Scientist: This site on cobalt-precorrin-5A hydrolase mixes greasy side chains with acidic ones, so a binder has to cover hydrocarbon without stranding a charge away from water. Here are the two chains.

Target: MIVGIGARRGVTKQEVIDAVSVCLSDLNLSLTDVDSFASSVLKADEAGLIEAVAELGKSIQFLPDDVLNETVPESESQAERFGLKGVAEPAALALSIHKKLISKKKVYGRVTIAVAE

Starting minibinder: SEEDKEELIKKIIRNINYIVNARNSIVSATQSLIKLIRSGKASEEQIERYIRVIRNLIKRYREGRRELIRLLRKLASQ

Computed backbone of the complex, before any changes:
């Protein structure tokens, strides 16, 4: 499964780890179910995000806006039509095999998470 | 010790991955910014976000290169 992740600027490593832990627990999933993380290239400079994913033993891919805008499921989410907001769902879908959301985006403090397969 | 060397080697590999990630992200962010500017639809706020990200990535890339050399020298001294 692919974990799509967004965060406010200055997010800490621990905030990201805690958010991922809660999200996976809520879905009855473990880290072994996670193939990789995905986010926006605009988050590529967030040290907390990079360090958290590395500590979890996973990789993260940072996707450009044109890819993220193309992968937004307009038929499934009308509030996100322009694709300039919300990173978690399109990032998860872009790397997923089946293009299916297991979890729509949810907010965990300063972190936003969606899961796709 | 062999254990200390193995931990240092792991740090070096992790550091290389950080350097590669930063370099690839600089390329991707720059290409995205160029496309945005060419579109004629770029707001000043959007442009500034990209520039901030690219600047921070260049700083991390430079720091990563310095750390790599430091770690290699440390390994050679053991």

How do they meet?

Colleague: All the structures and effects here are computed by a predictive model, and none is measured. The binder uses two helices. On the first, Tyr18 rests on target Ile50, and Lys35 forms a salt bridge with target Asp66. The second lies across the target's Leu42, Ala44, Asp45 and Ala47.

Scientist: How does the binder mutant p.Ser25Asp compare with the starting design in affinity?

Colleague: It is predicted to match it closely. On the first helix, Ser25 only grazes target Val41, Ala44 and Phe62, while aspartate settles against Ala44. That methyl group offers a carboxylate no partner, which may be why nothing is gained. Serine stays.

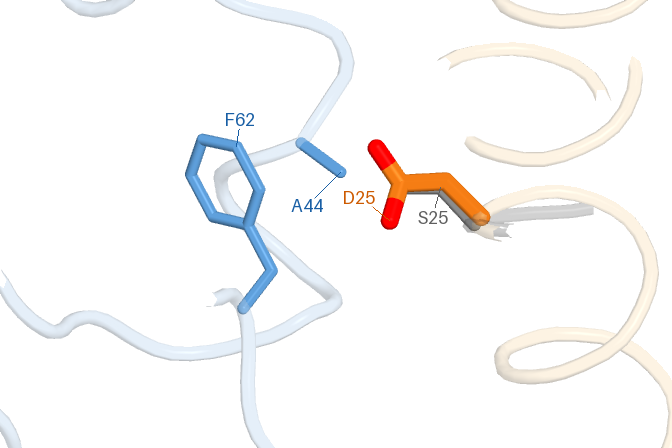
Binder p.Ser25Asp near target Ala44 and Phe62, with the old side chain in gray, the new one in orange and target residues in blue. Only one of the repeated predictions is pictured each time, with dashes for its possible hydrogen bonds; the text goes by what most predictions agree on, which may be fewer bonds.

Scientist: Would you rate p.Ser28Arg + p.Lys35Asn + p.Arg49Phe as positive, negative or null?

Colleague: Negative, the model suggests, and the mutant is dropped. Beforehand, binder Ser28 skims target Val41, Phe62 and Pro64, Lys35 pairs with Asp66, and Arg49 leans on Leu42. Afterwards the binder has no reliable placement. Crowding at 28 or losing the salt bridge could hurt, but the edits cannot be judged separately.

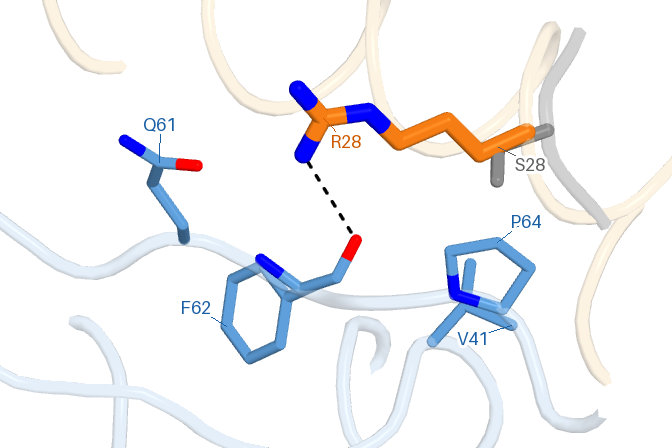
The p.Ser28Arg edit beside target Val41, Gln61, Phe62 and Pro64.

Scientist: Tell me if p.Asn21Thr compromises binding.

Colleague: No, predicted binding is intact. Asn21, on the first helix, brushes the target strand at Ile60 and Phe62. Threonine brings a methyl group and lies against Phe62, apparently too modest a change to matter, so asparagine remains.

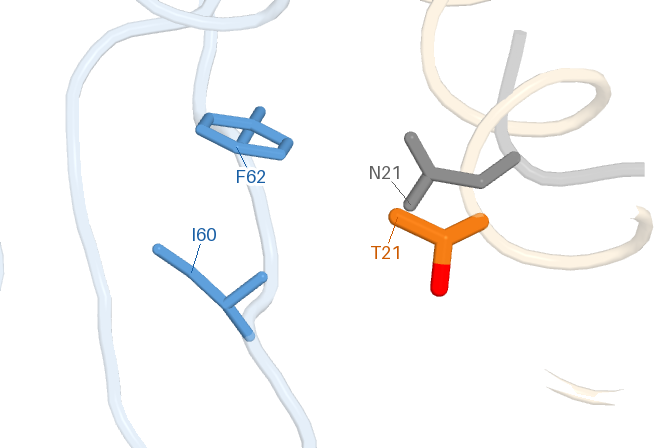
The p.Asn21Thr edit with target Ile60 and Phe62.

Scientist: What does p.Arg49Met do to binding?

Colleague: Neutral, as computed. At this second-helix position, both side chains lean on target Leu42. Methionine can probably stand in for arginine's hydrocarbon stem, but it brings no advantage and is not adopted.

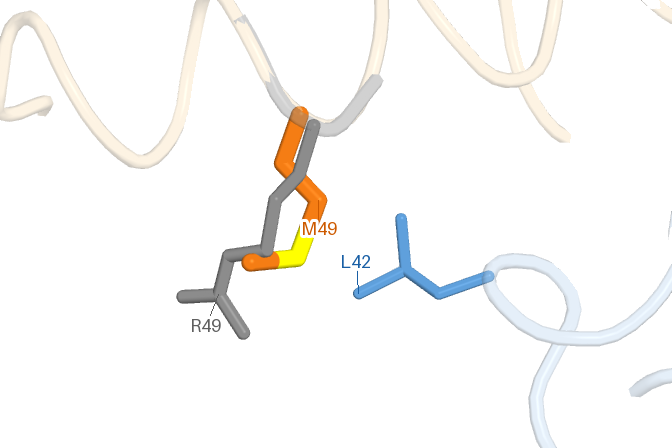
The p.Arg49Met edit next to target Leu42.

Scientist: How does p.Leu57Gln measure up against the best design so far?

Colleague: It falls short in the prediction, so leucine stays. Binder Leu57 covers target Ala44 and Asp45 from the second helix, and with glutamine the model cannot place the binder with confidence. I infer that this spot suits a nonpolar group, since a covered amide needs hydrogen bonds to replace those it makes with water.

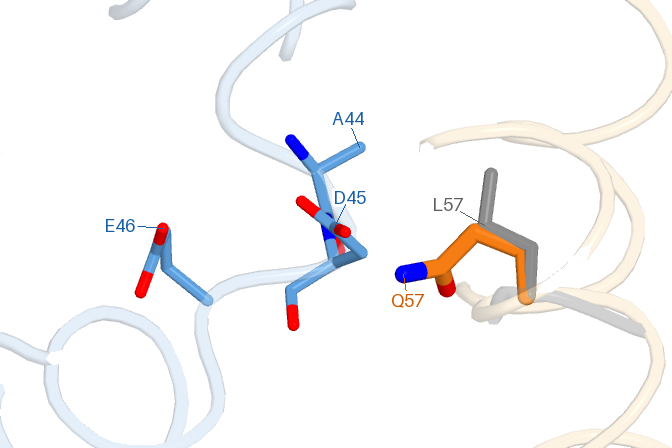
The p.Leu57Gln mutant overlaid on the earlier pose, with target Ala44, Asp45 and Glu46.

Scientist: Is p.Ala29Met positive, negative or null for affinity?

Colleague: Most likely negative, going by the model. Ala29, on the first helix, just reaches target Val41. The methionine mutant has no dependable docking arrangement, perhaps because there is too little room for a long side chain. Alanine is retained.

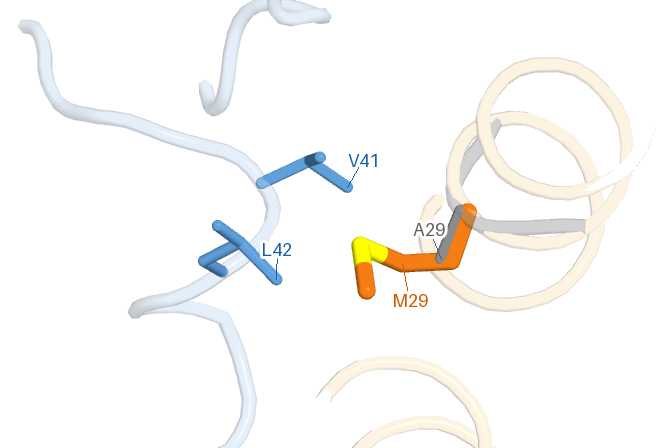
The p.Ala29Met mutant overlaid on the earlier pose, with target Val41 and Leu42.

Scientist: Does p.Val53Ile weaken binding?

Colleague: It doesn't; it is predicted to strengthen it, and this becomes the best design so far. Val53, on the second helix, touches target Leu42 and Asp45. Isoleucine keeps the Asp45 contact, and the binder shifts. Its Tyr18 moves from target Ile50 to Ser59, and its Asn21 hydrogen-bonds to Ser59. Meanwhile, binder Tyr50 and Asn56 lose their hydrogen bonds to target Asp65 and Asp45. The extra carbon may help by reseating the whole interface.

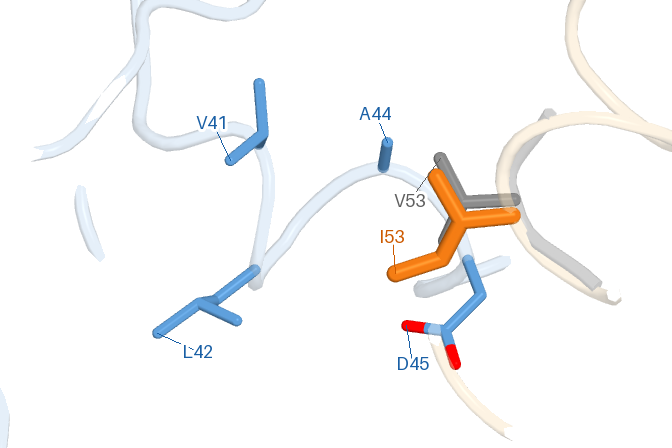
The p.Val53Ile edit, with the old binder overlaid on the new pose, near target Val41, Leu42, Ala44 and Asp45.

Scientist: What is the effect of p.Ser25Ala + p.Gln46Glu?

Colleague: Positive, by prediction, and both edits are carried forward. By now binder Ser25 lies against target Phe62 and hydrogen-bonds to its backbone. Alanine gives up that bond but keeps the contact, and a methyl suits an aromatic neighbor. Position 46, on the second helix, has no lasting target contact with either residue.

The binder moves again. Its Tyr18 returns to target Ile50, Arg14 meets Glu55 and Asn17 meets Ala54, while Asn21 loses its Ser59 hydrogen bond and its contact with Gln61. Neither edit can be credited alone.

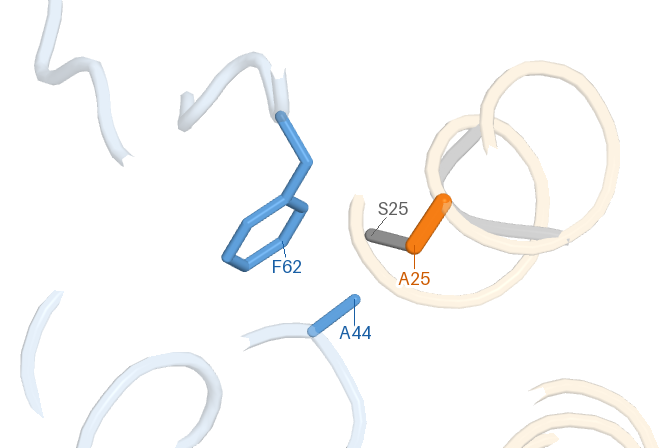
The p.Ser25Ala edit, with the old binder overlaid on the new pose, near target Ala44 and Phe62.

Scientist: Where does p.Tyr18Phe stand relative to the best design so far?

Colleague: About level in predicted affinity, so tyrosine remains. Either ring lies on the target helix at Ile50, Glu51 and Ala54, suggesting that the hydroxyl contributes little. A salt bridge appears between binder Arg60 and target Glu51, without a net benefit.

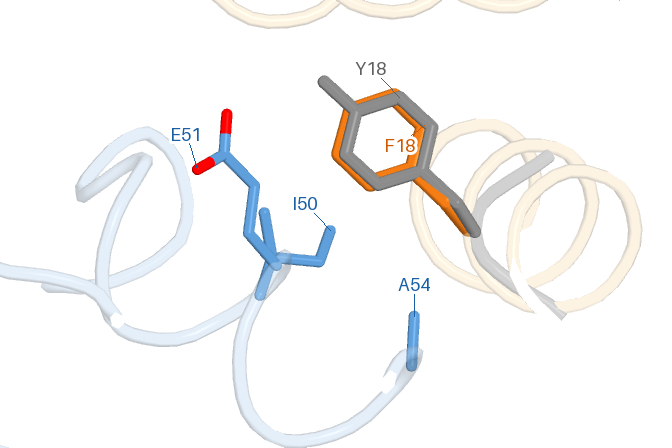
The p.Tyr18Phe edit against target Ile50, Glu51 and Ala54.

Scientist: How would you rate p.Arg14Val?

Colleague: Positive, according to the model, and it is kept. Arg14, on the first helix, rests against target Glu55 but forms no salt bridge with it. Valine touches both Glu55 and Ala54. A compact nonpolar group plausibly fits this end of the target helix better than a long, flexible, charged one.

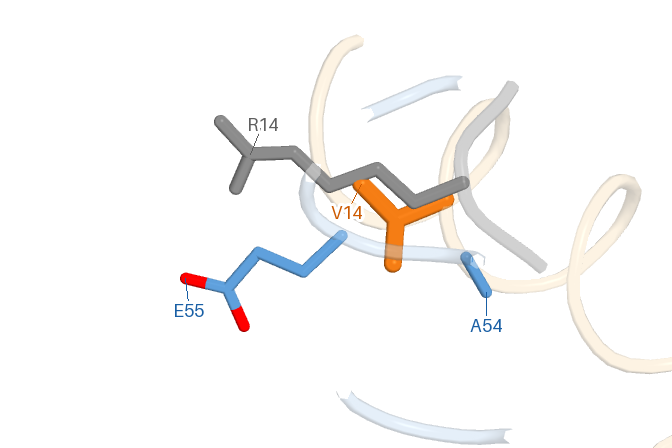
The p.Arg14Val edit beside target Ala54 and Glu55.

Scientist: With Val14 in place, does p.Tyr18Phe compromise binding?

Colleague: No, binding is expected to hold about steady. Both rings cover target Ile50 and Glu51, although binder Arg60 slips off target Ala47 in the mutant. Again the hydroxyl looks dispensable, and the best design so far is unchanged.

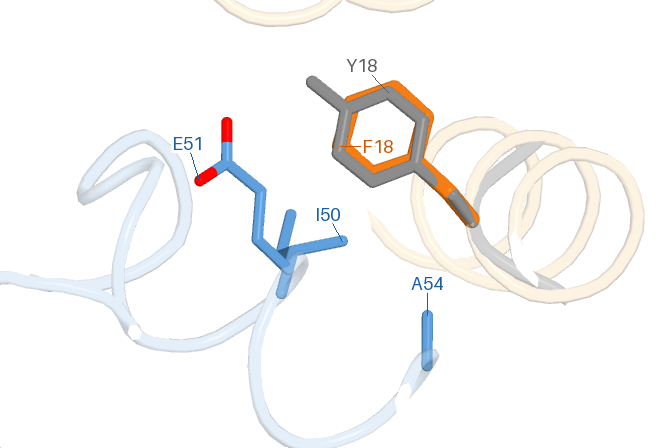
The p.Tyr18Phe edit with target Ile50, Glu51 and Ala54.

Scientist: A verdict on the effect of p.Arg49Leu?

Colleague: Neutral, in the model. Leucine only skims target Leu42, where arginine makes fuller contact. Taken with the methionine result, this suggests that binder position 49 needs neither its charge nor a snug fit. Arginine stays.

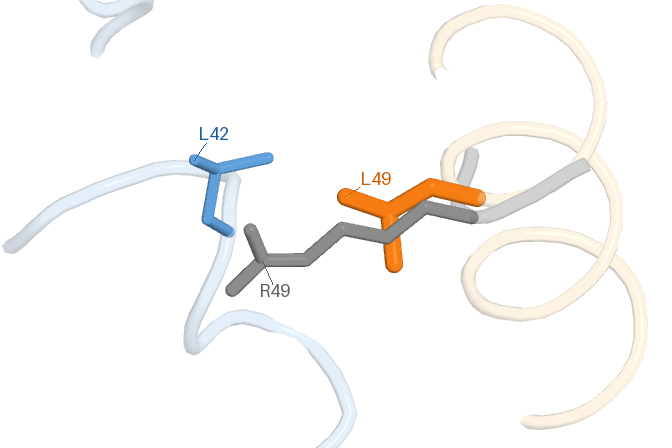
The p.Arg49Leu edit next to target Leu42.

Scientist: How does p.Tyr50Trp compare with the best design so far?

Colleague: Its predicted binding falls far short, and it is discarded. Tyr50, on the second helix, covers target Val41 and Leu42, but tryptophan holds only Leu42. Binder Arg49 and Ile53, which currently touch Leu42, both lose it. On the first helix, Asn17 trades its hydrogen bond to the target's Ala54 backbone for contact with Gly57, and Asn21 finds Ser59 and the Ile60 backbone. The larger ring seems to disrupt the cluster around Leu42, and the new contacts do not compensate.

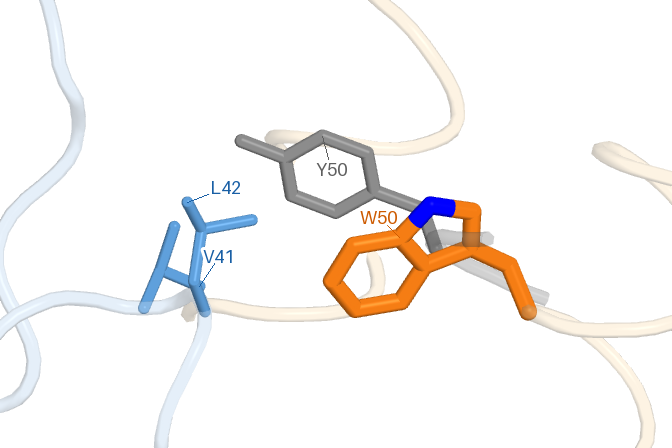
The p.Tyr50Trp edit against target Val41 and Leu42.

Scientist: Positive, negative or null for p.Asn17Ser?

Colleague: Null is the prediction, and asparagine is retained. Serine still touches target Ala54 but lacks asparagine's hydrogen bond to its backbone, and binder Ser32 loses contact with target Val41. That bond may be worth little because water can replace it.

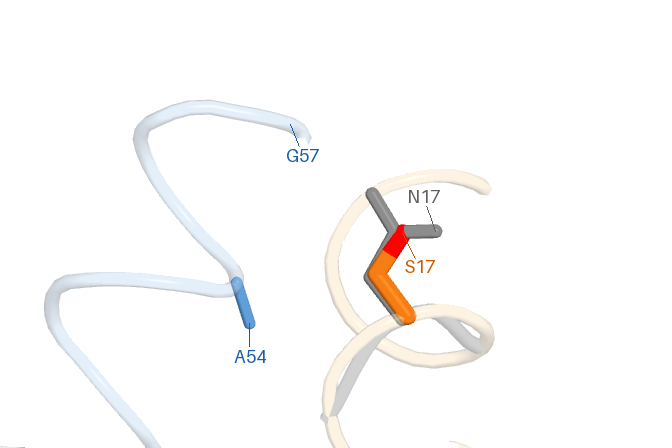
The p.Asn17Ser edit near target Ala54 and Gly57.

Scientist: Does binding suffer with p.Asn21Gln?

Colleague: No, it is computed to improve, and glutamine is carried forward. Binder Asn21 touches target Ile60 and hydrogen-bonds to the Lys58 backbone. Glutamine lies along Ser59 and bonds to the Ile60 backbone instead. Its extra methylene may let the amide meet the strand at a better angle.

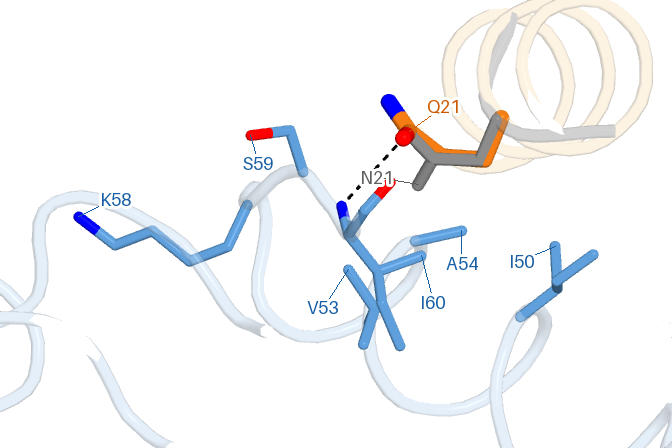
The p.Asn21Gln edit among target Ile50, Val53, Ala54, Lys58, Ser59 and Ile60.

Scientist: What does p.Tyr18Phe + p.Gln21Ile + p.Arg60Tyr do?

Colleague: Positive, as modelled, and all three are kept. Binder Phe18 holds target Ile50 and Glu51, without the Ala54 contact that tyrosine has here. Ile21 gives up glutamine's backbone bond and nestles among target Ile50, Val53, Ala54 and Ile60, a nonpolar patch between helix and strand. On the second helix, Tyr60 keeps arginine's contact with target Ala47, and also lies against Asp45 and hydrogen-bonds to its backbone.

Since p.Tyr18Phe alone is neutral in earlier designs, I suspect the other two edits, but neither is isolated.

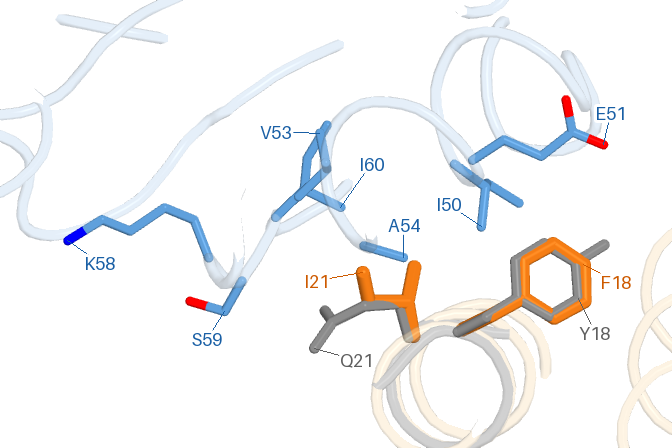
The p.Gln21Ile and p.Tyr18Phe edits with target Ile50, Glu51, Val53, Ala54 and Lys58 through Ile60.

Scientist: How does p.Ile21Asn + p.Ser32Tyr fare against the best design so far?

Colleague: It is predicted to bind less well, so neither edit stays. Binder Asn21 bonds to the target's Lys58 backbone and touches Ser59 and Ile60, but abandons Ile50, Val53 and Ala54. Farther along the first helix, Ser32 merely brushes target Val41 and Pro64, whereas tyrosine rests on both and on Leu63. Uncovering the nonpolar patch is a plausible cost, though the tyrosine could also be responsible.

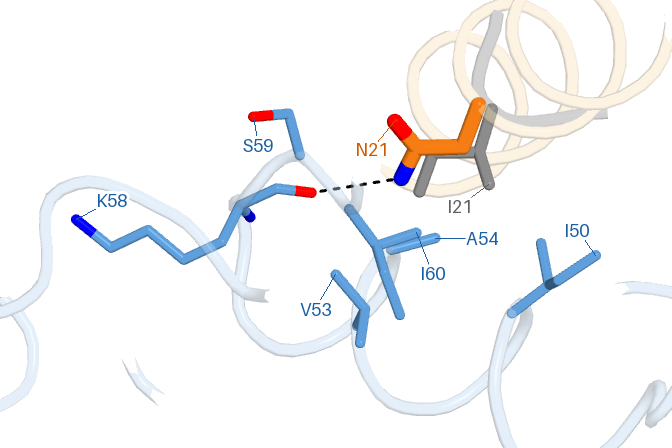
The p.Ile21Asn edit among target Ile50, Val53, Ala54, Lys58, Ser59 and Ile60.

Scientist: What rating does p.Asn56His get?

Colleague: Null, most likely, on the model's evidence. From the second helix, both side chains touch target Asp45 and hydrogen-bond to it, so histidine seems to do the same job. Binder Ser32 picks up target Val41 to no clear benefit, and asparagine remains.

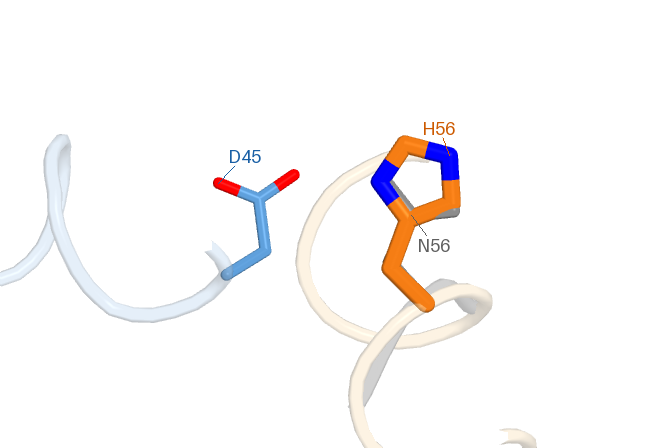
The p.Asn56His edit beside target Asp45.

Scientist: Which design comes out best overall?

Colleague: The one carrying p.Arg14Val + p.Tyr18Phe + p.Asn21Ile + p.Ser25Ala + p.Gln46Glu + p.Val53Ile + p.Arg60Tyr. It is predicted to bind far better than the starting design, and the model is confident of its interface.

Its sequence is: SEEDKEELIKKIIVNINFIVIARNAIVSATQSLIKLIRSGKASEEEIERYIRIIRNLIKYYREGRRELIRLLRKLASQ

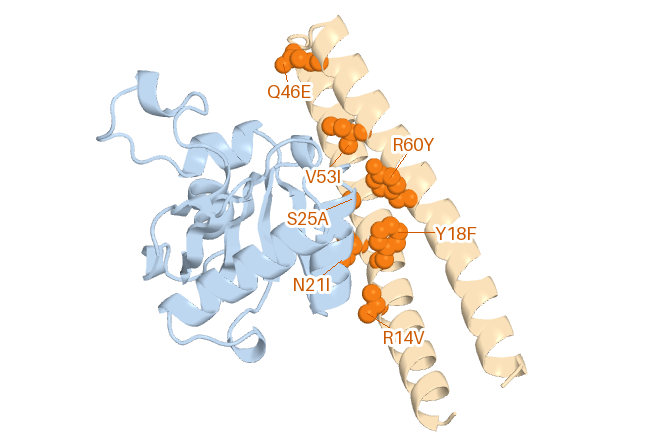
The whole final complex, with the target in pale blue, the binder in pale orange and side chains that differ from the start as orange spheres.

Scientist: So what does this target want from a binder?

Colleague: The predictions favor well-sized nonpolar side chains, even beside the target's acids. On the binder's first helix, that means valine at 14 against target Ala54 and Glu55, and an aromatic ring at 18 over Ile50 and Glu51. Isoleucine at 21, between the target's helix and strand, and alanine at 25, against Phe62, also fit, though each arrives with other edits.

On the second helix, they favor Tyr50 over target Val41 and Leu42, Ile53 on Leu42 and Asp45, and Leu57 on Ala44 and Asp45. Binder Tyr60 and a hydrogen-bonding residue at 56 complete the contacts around target Asp45. Binder Lys35 keeps its salt bridge to target Asp66, although its worth is not tested alone, and positions 17 and 49 tolerate the substitutions tried.

The predictions argue against a long side chain at binder position 29, a polar amide at 57 and, most strongly, tryptophan at 50.